# Minibinder edits against StAR-related lipid transfer protein 5

Target, StAR-related lipid transfer protein 5 (Eutheria): MDPALAAQISEAVAEKMLQYRRDESGWKICWEGNGVSVSWRPSVEFPGNLYRGEGIVNGTPEQVWDCVKPLAGTLRDKWDENVKSFEIIESITDTQCVSRTTTPSAVMKLISPRDFVDLVLVKTYEDGTISSNATSVEHLLCPPKPGYVRGFNHPCGCFCGPLPGEPHKTSLVTFFQTDLSGYLPQGVVDSFFPRSMAGFYANLQKAVKKFYG

Starting minibinder: SEEEEKKEEYAAEILLLILDGLGMKFSSREEAVEFLENVFDNAEDEDNPNVLKFEELLSEVDQEKVDKLIDVILKNEDELEEFFEREKKKRQ

Backbone model:
Amino acid sequence: MDPALAAQISEAVAEKMLQYRRDESGWKICWEGNGVSVSWRPSVEFPGNLYRGEGIVNGTPEQVWDCVKPLAGTLRDKWDENVKSFEIIESITDTQCVSRTTTPSAVMKLISPRDFVDLVLVKTYEDGTISSNATSVEHLLCPPKPGYVRGFNHPCGCFCGPLPGEPHKTSLVTFFQTDLSGYLPQGVVDSFFPRSMAGFYANLQKAVKKFYG
Amino acid sequence: SEEEEKKEEYAAEILLLILDGLGMKFSSREEAVEFLENVFDNAEDEDNPNVLKFEELLSEVDQEKVDKLIDVILKNEDELEEFFEREKKKRQ
Repeated sequence: MDPALAAQISEAVAEKMLQYRRDESGWKICWEGNGVSVSWRPSVEFPGNLYRGEGIVNGTPEQVWDCVKPLAGTLRDKWDENVKSFEIIESITDTQCVSRTTTPSAVMKLISPRDFVDLVLVKTYEDGTISSNATSVEHLLCPPKPGYVRGFNHPCGCFCGPLPGEPHKTSLVTFFQTDLSGYLPQGVVDSFFPRSMAGFYANLQKAVKKFYG
Repeated sequence: SEEEEKKEEYAAEILLLILDGLGMKFSSREEAVEFLENVFDNAEDEDNPNVLKFEELLSEVDQEKVDKLIDVILKNEDELEEFFEREKKKRQ
């Protein structure tokens, strides 16, 4: 992939991620429990929803980042029930890559397996926060594959940062606006995403304990 | 065995709760099972008549009821998958 084009795309995504984090208006809570909330609003990128997850994870920011980072050496595919496989297609820089992620079927096969080809940029901030910033792209090495519906992630990722005075806790804010593509009942999709996001936080907490506890 | 018969009875009750939540009536448990199995196996086939009927019914209930139905499916997914695999083998 052209490095200049990759940088241009990823910086635009990163700017959108910062906007989503700053904007406190327009969000509706759709799930809440165990110190985690999931909120939604209409997406401006596609006819679907932008979801925000917010939670505190018991673990250092470095430990939590190891579990969620969309980079080589991640633990993400070892614990996340929604990630069947994760593969780096092209390393562009130490902080930018193209990845392919596959998902299992879900909700009694009502949602068949998807794959996503994403351009990812990782950024660090002065306060110790690390962000992932991703969107789907086309890549010559990843044409659509039999057995998978090619999904599309609109600007998405997370902010993984320290909590002042609590070095063993991490603030994790996530943003997802995913087009699953294909033919799906809308009510099922609207039920699945909040549950999947809430489950992500619960499983992440277990994973941090398993790998670092 | 008695244990497997109890698991099969439990799975069947879950399926009837799902269908009742959608407002569907069937003349037999077997018809209800075959309907849902066909929907789950062909969910992304936009021309499948059972999938189309299932979607029509989902669009007629509010999202709160859909959420409750999805909770039931997710909490019992392993049992339901095992149940449907056994039912397929009975028909072979």

All structures, and every gain, loss or tie, were computed rather than measured.

## Helices 2 to 4 and the loop between helices 2 and 3

The binder edit Asp67Gln was predicted to destabilize the complex. In helix 4, Asp67 had formed a hydrogen bond with target Ser191 and a salt bridge with target Arg195. Glutamine can hydrogen-bond but is uncharged, which may explain the loss, although the mutant could not be placed reliably.

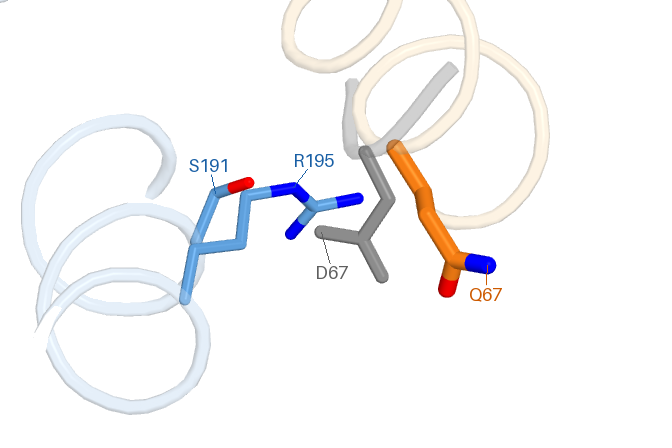
Asp67Gln overlaid on the starting pose, with the old side chain gray, the new one orange, and target Ser191 and Arg195 blue. Each close-up shows one of several predicted models, with close polar atoms joined by dashes; a bond that most other predictions lack is treated as absent in the text.

Glu77Pro came out far behind the starting design in the prediction. Glu77, in helix 4, had hydrogen-bonded to the backbone of target Val107 and Met108 and rested against Met108. The mutant's placement was uncertain, but proline lacks a backbone NH and probably disturbed the helix.

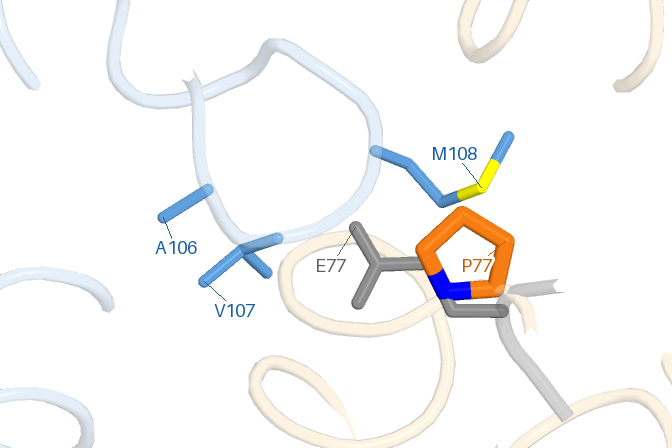
Glu77Pro overlaid on the starting pose, beside target Ala106, Val107 and Met108.

Phe40Trp was a poorer predicted binder. From helix 2, Phe40 had nestled against the hydrophobic target residues Met108 and Leu110. No dependable arrangement emerged for tryptophan, whose double ring may have been too bulky.

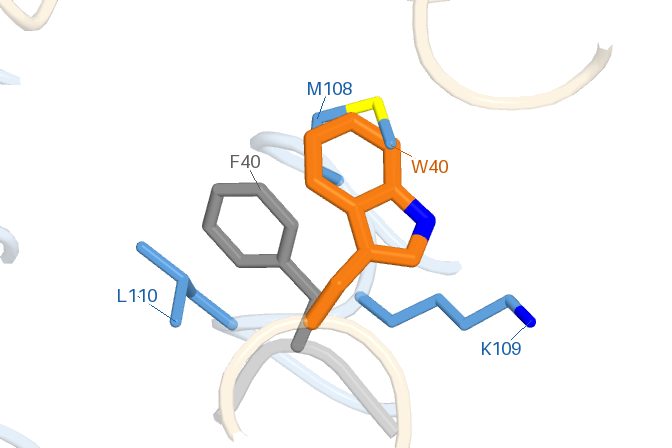
Phe40Trp on the starting pose, with target Met108, Lys109 and Leu110.

With Phe40Val, predicted affinity decreased sharply, and the binding geometry was again unresolved. A short, branched valine probably could not span target Met108 and Leu110 as the ring had.

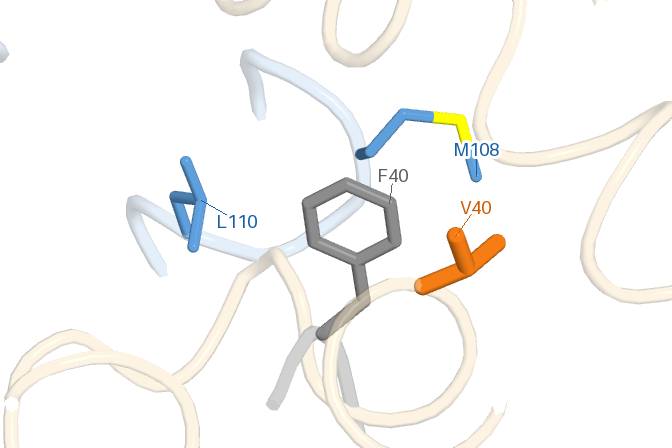
Phe40Val on the starting pose, with target Met108 and Leu110.

Leu58Val was predicted to bind worse. Leu58, in helix 3, had leaned on target Pro185. Valine is shorter and less suited to helices, but without a trustworthy model either explanation remained tentative.

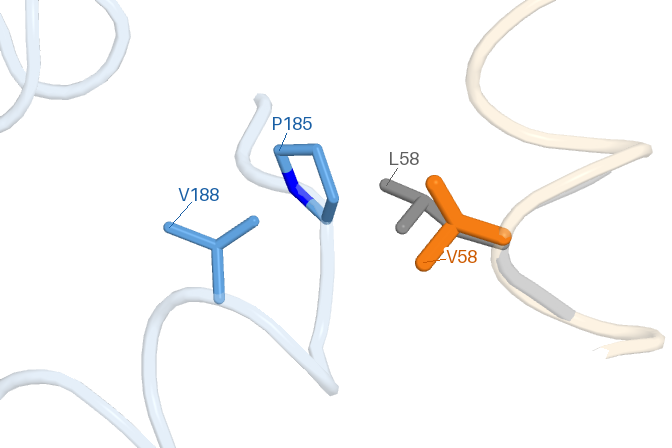
Leu58Val superimposed on the starting pose, near target Pro185 and Val188.

Glu81Phe came out behind in the prediction. Glu81 had been among the helix 4 residues surrounding target Met108. Aromatic rings often suit methionine, but this one may have crowded its neighbours; the model was too uncertain to tell.

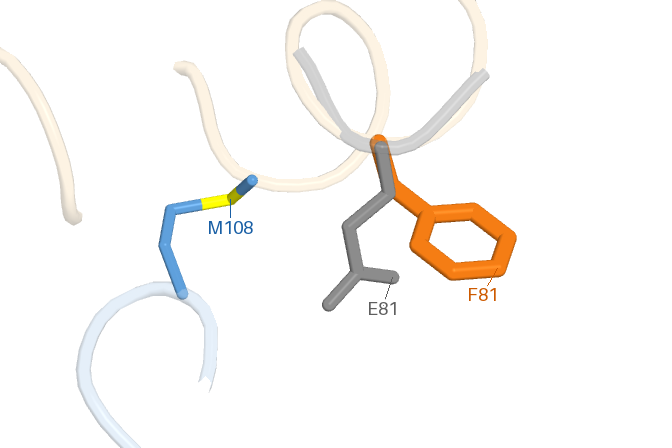
Glu81Phe superimposed on the starting pose, near target Met108.

Val39Ser + Glu44Arg was predicted to destabilize the complex severely. Binder Val39 had only grazed target Leu110, whereas Glu44, in the following loop, had hydrogen-bonded to target Ser112 and paired with target Arg114. Repulsion between the arginines was a plausible cause, but the edits were not separated and no reliable structure resulted. The starting design remained the current lead.

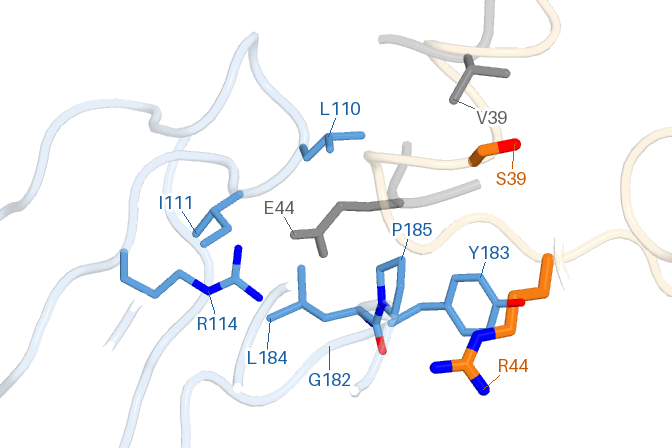
Val39Ser + Glu44Arg on the starting pose, with target residues including Leu110, Arg114 and Tyr183.

Glu55Ile was predicted to bind far better and became the current lead. Both side chains reached from helix 3 to target Pro185, whose nonpolar ring probably suited a hydrocarbon better than a carboxylate. Elsewhere, binder Glu46 gained a hydrogen bond to target Tyr183, and binder Leu58 and Gln63 settled against target Val188 and Gly187, respectively. Binder Ile70 lost contact with Val188.

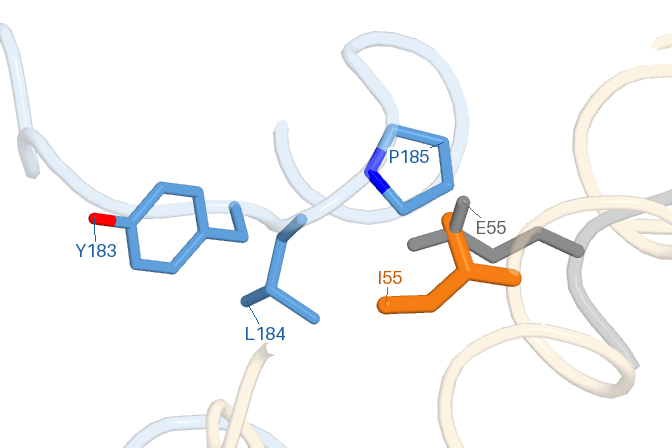
Glu55Ile beside target Tyr183, Leu184 and Pro185.

## Helices 3 and 4 along target Met108, Pro185 and Ser191

Ile70Trp was a much poorer predicted binder than the current lead. Ile70, in helix 4, had sat against Ser191 on the target helix. There may have been too little room for tryptophan, though no convincing model was available to show it.

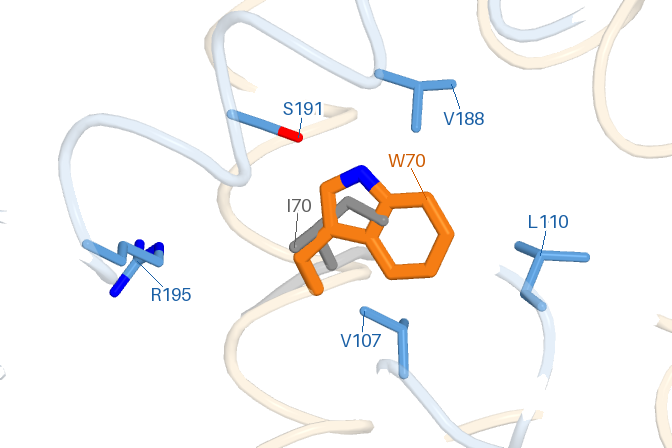
Ile70Trp among target Val107, Leu110, Val188, Ser191 and Arg195.

Predicted affinity decreased with Ile70Glu. The binder adopted a different pose, in which Glu70 met target Met108 instead of Ser191. The shift suggested that the original site accommodated a charge poorly.

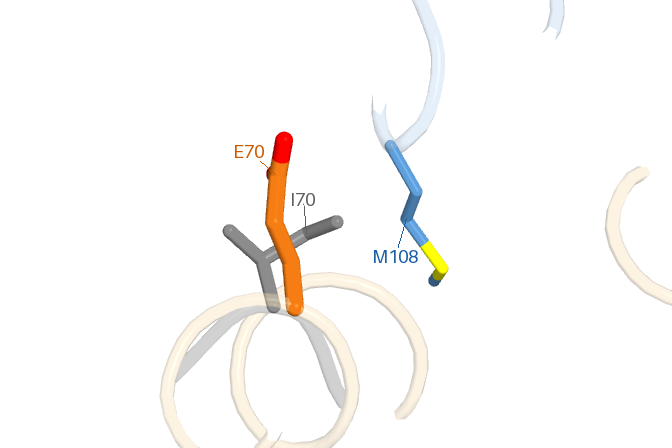
Ile70Glu near target Met108, with the old binder superimposed on the new pose.

Ile55Tyr + Leu74Glu was predicted to stabilize the complex, and both edits were carried forward. Tyr55 kept the contact with target Pro185 and extended to target Tyr183. In helix 4, Leu74 had lain against target Val107 and Arg195; glutamate retained the valine contact and formed a salt bridge with the arginine. Binder Ile70 also regained target Val107 and Val188, while binder Leu58 and Val66 eased away from Val188. Either the broader aromatic surface or the charge pair could have helped, as neither edit was tested alone.

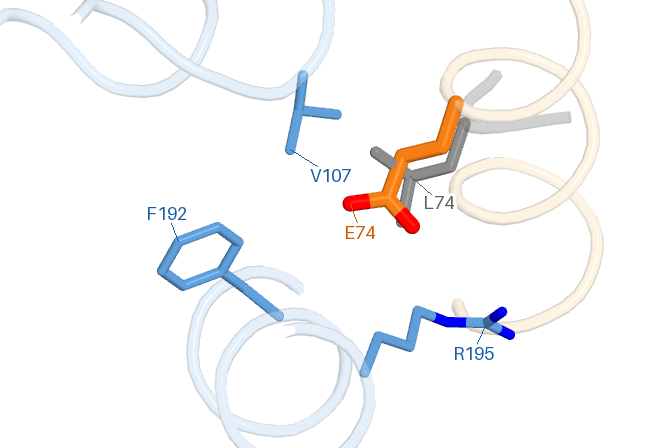
Leu74Glu with target Val107, Phe192 and Arg195.

Leu58Phe left predicted affinity about unchanged and was not kept. In the current lead, Leu58 only brushed target Pro185 and Val188, and phenylalanine made fuller contact with both. The salt bridge from binder Asp41 to target Lys109 disappeared, however, so the changes may have offset one another.

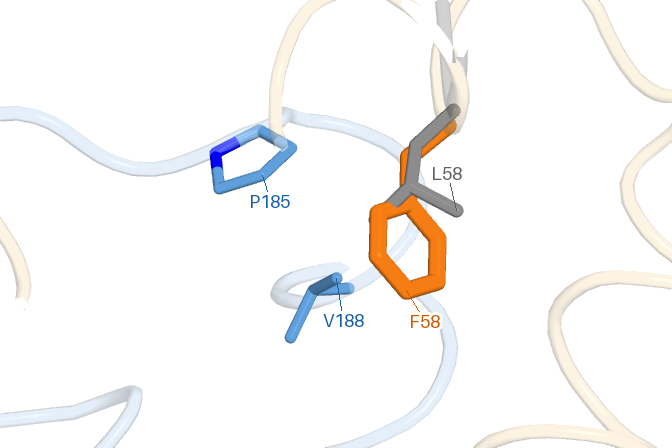
Leu58Phe beside target Pro185 and Val188.

Glu77Ile came out roughly level in the prediction, and the current lead stayed. Isoleucine maintained the packing against target Met108 but gave up glutamate's hydrogen bond to its backbone. That bond therefore seemed dispensable here, consistent with proline's earlier penalty arising from helix distortion.

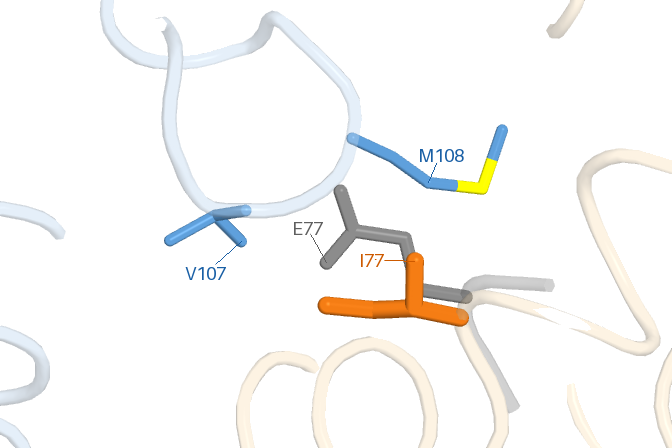
Glu77Ile beside target Val107 and Met108.

Tyr55Leu + Glu81Met was predicted to bind far worse. Leu55 still met target Pro185 but no longer Tyr183, and Met81 scarcely reached target Met108, against which glutamate had rested. Binder Glu44 also lost its hydrogen bonds to target Ser112, and binder Asp41 its salt bridge to target Lys109. Packing thinned at both edited sites, so neither could be singled out.

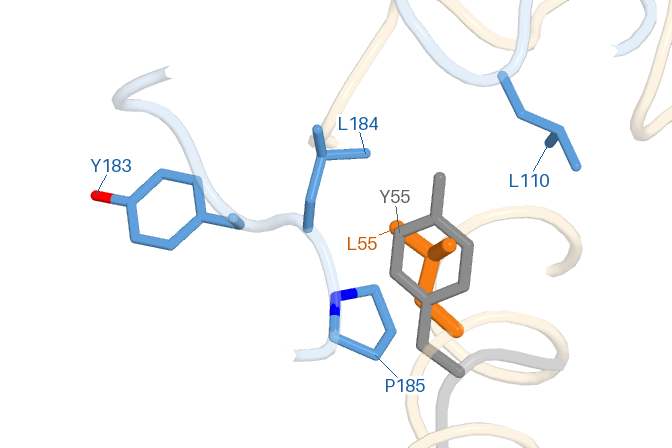
Tyr55Leu with target Leu110, Tyr183, Leu184 and Pro185.

## Around the target's Tyr183 and Met108 loops

Asp45Leu was predicted to bind about as well as the current lead and was not adopted. Asp45, in the binder loop, had skimmed target Tyr183, whereas leucine lay against target Gly147 and Tyr148. Binder Glu46 gained a salt bridge to target Arg114, but binder Ala43 left target Leu110 and binder Glu44 lost its bond to the backbone of target Ser112. The loop appeared to trade contacts without net benefit.

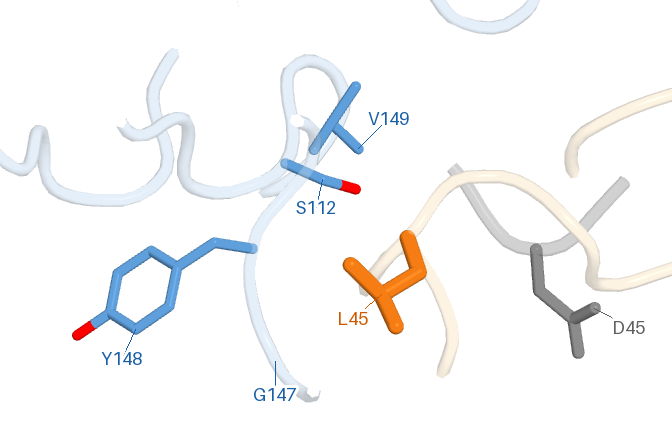
Asp45Leu with target Ser112, Gly147, Tyr148 and Val149, the old binder overlaid on the new pose.

Leu52Lys came out ahead in the prediction and became the current lead. Leu52, in helix 3, had rested on target Tyr183, which lysine touched only lightly. Binder Leu58 closed in on target Pro185, while binder Asp41 lost its salt bridge to target Lys109. These contacts did not readily explain the gain.

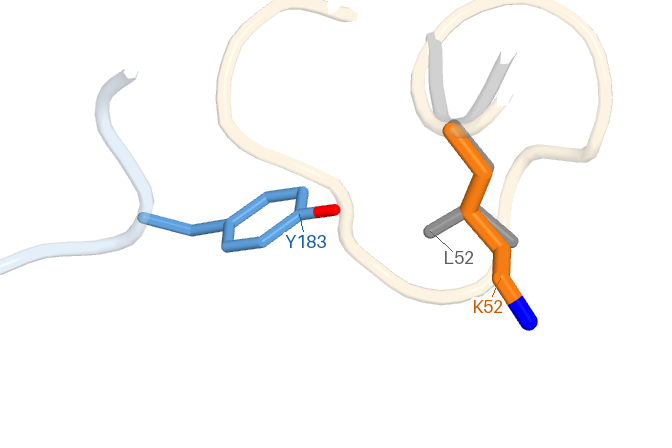
Leu52Lys beside target Tyr183.

When Ile70Glu was tried on this lead, predicted affinity decreased steeply. Ile70 now lay against target Val107, Val188 and Ser191. The mutant had no dependable placement, but burying a carboxylate between two valines would probably be costly.

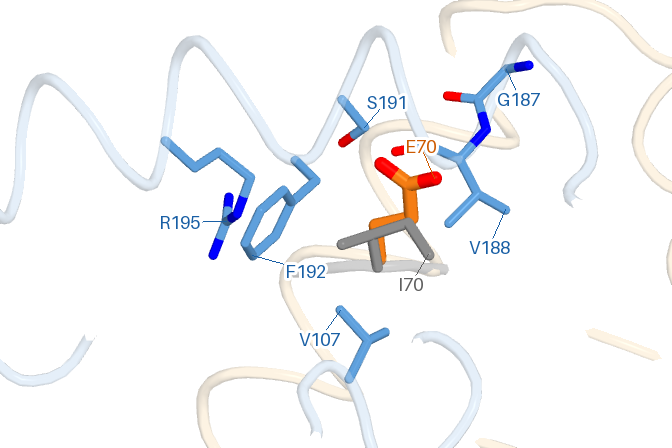
Ile70Glu on the preceding lead's pose, with target residues including Val107, Val188 and Ser191.

Phe40Tyr was a far poorer predicted binder. The ring kept target Met108 but exchanged Leu110 for Lys109, and binder Glu44 lost its contacts with target Tyr183 and Leu184. The added hydroxyl may have displaced the ring from its hydrophobic seat. Together with tryptophan and valine, this suggested a site sensitive to both size and polarity.

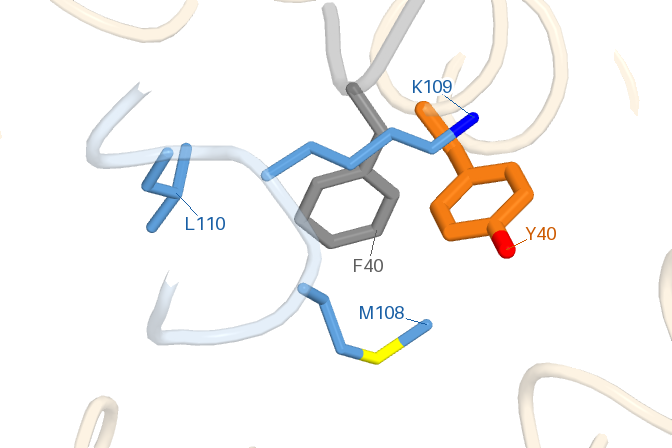
Phe40Tyr with target Met108, Lys109 and Leu110.

## The whole interface

The best design carried Leu52Lys + Glu55Tyr + Leu74Glu and was predicted to bind far better than the start.

Final sequence: SEEEEKKEEYAAEILLLILDGLGMKFSSREEAVEFLENVFDNAEDEDNPNVKKFYELLSEVDQEKVDKLIDVIEKNEDELEEFFEREKKKRQ

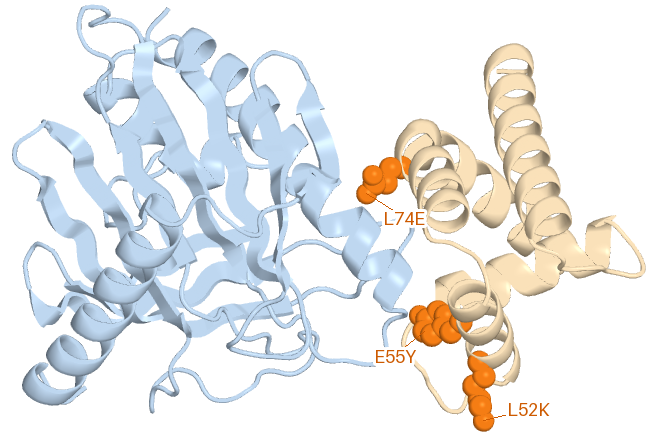
The final complex, with the target pale blue, the binder pale orange, and the side chains from Leu52Lys, Glu55Tyr and Leu74Glu as orange spheres.

The predictions favored closely fitted nonpolar side chains at the heart of the interface: phenylalanine at binder position 40 against target Met108 and Leu110, and isoleucine at 70 against target Val107, Val188 and Ser191. Over target Pro185, they preferred isoleucine to glutamate at 55, and the best design held a tyrosine that also reached target Tyr183. Position 58 accepted leucine or phenylalanine.

Around these contacts, the favored design set acidic residues against the target's polar groups, with binder Glu44 facing target Ser112 and Arg114, and binder Asp67, Asp71 and Glu74 lining target Ser191 and Arg195. Lysine was preferred to leucine at binder position 52, for unclear reasons, while 45 tolerated leucine and 77 isoleucine.

The predictions argued against resizing or hydroxylating binder Phe40, adding bulk or negative charge at 70, shortening Leu58, neutralizing Asp67, and placing proline at 77 or phenylalanine at 81. Arginine at 44 and leucine at 55 also looked unfavorable, though each was tested only alongside another edit.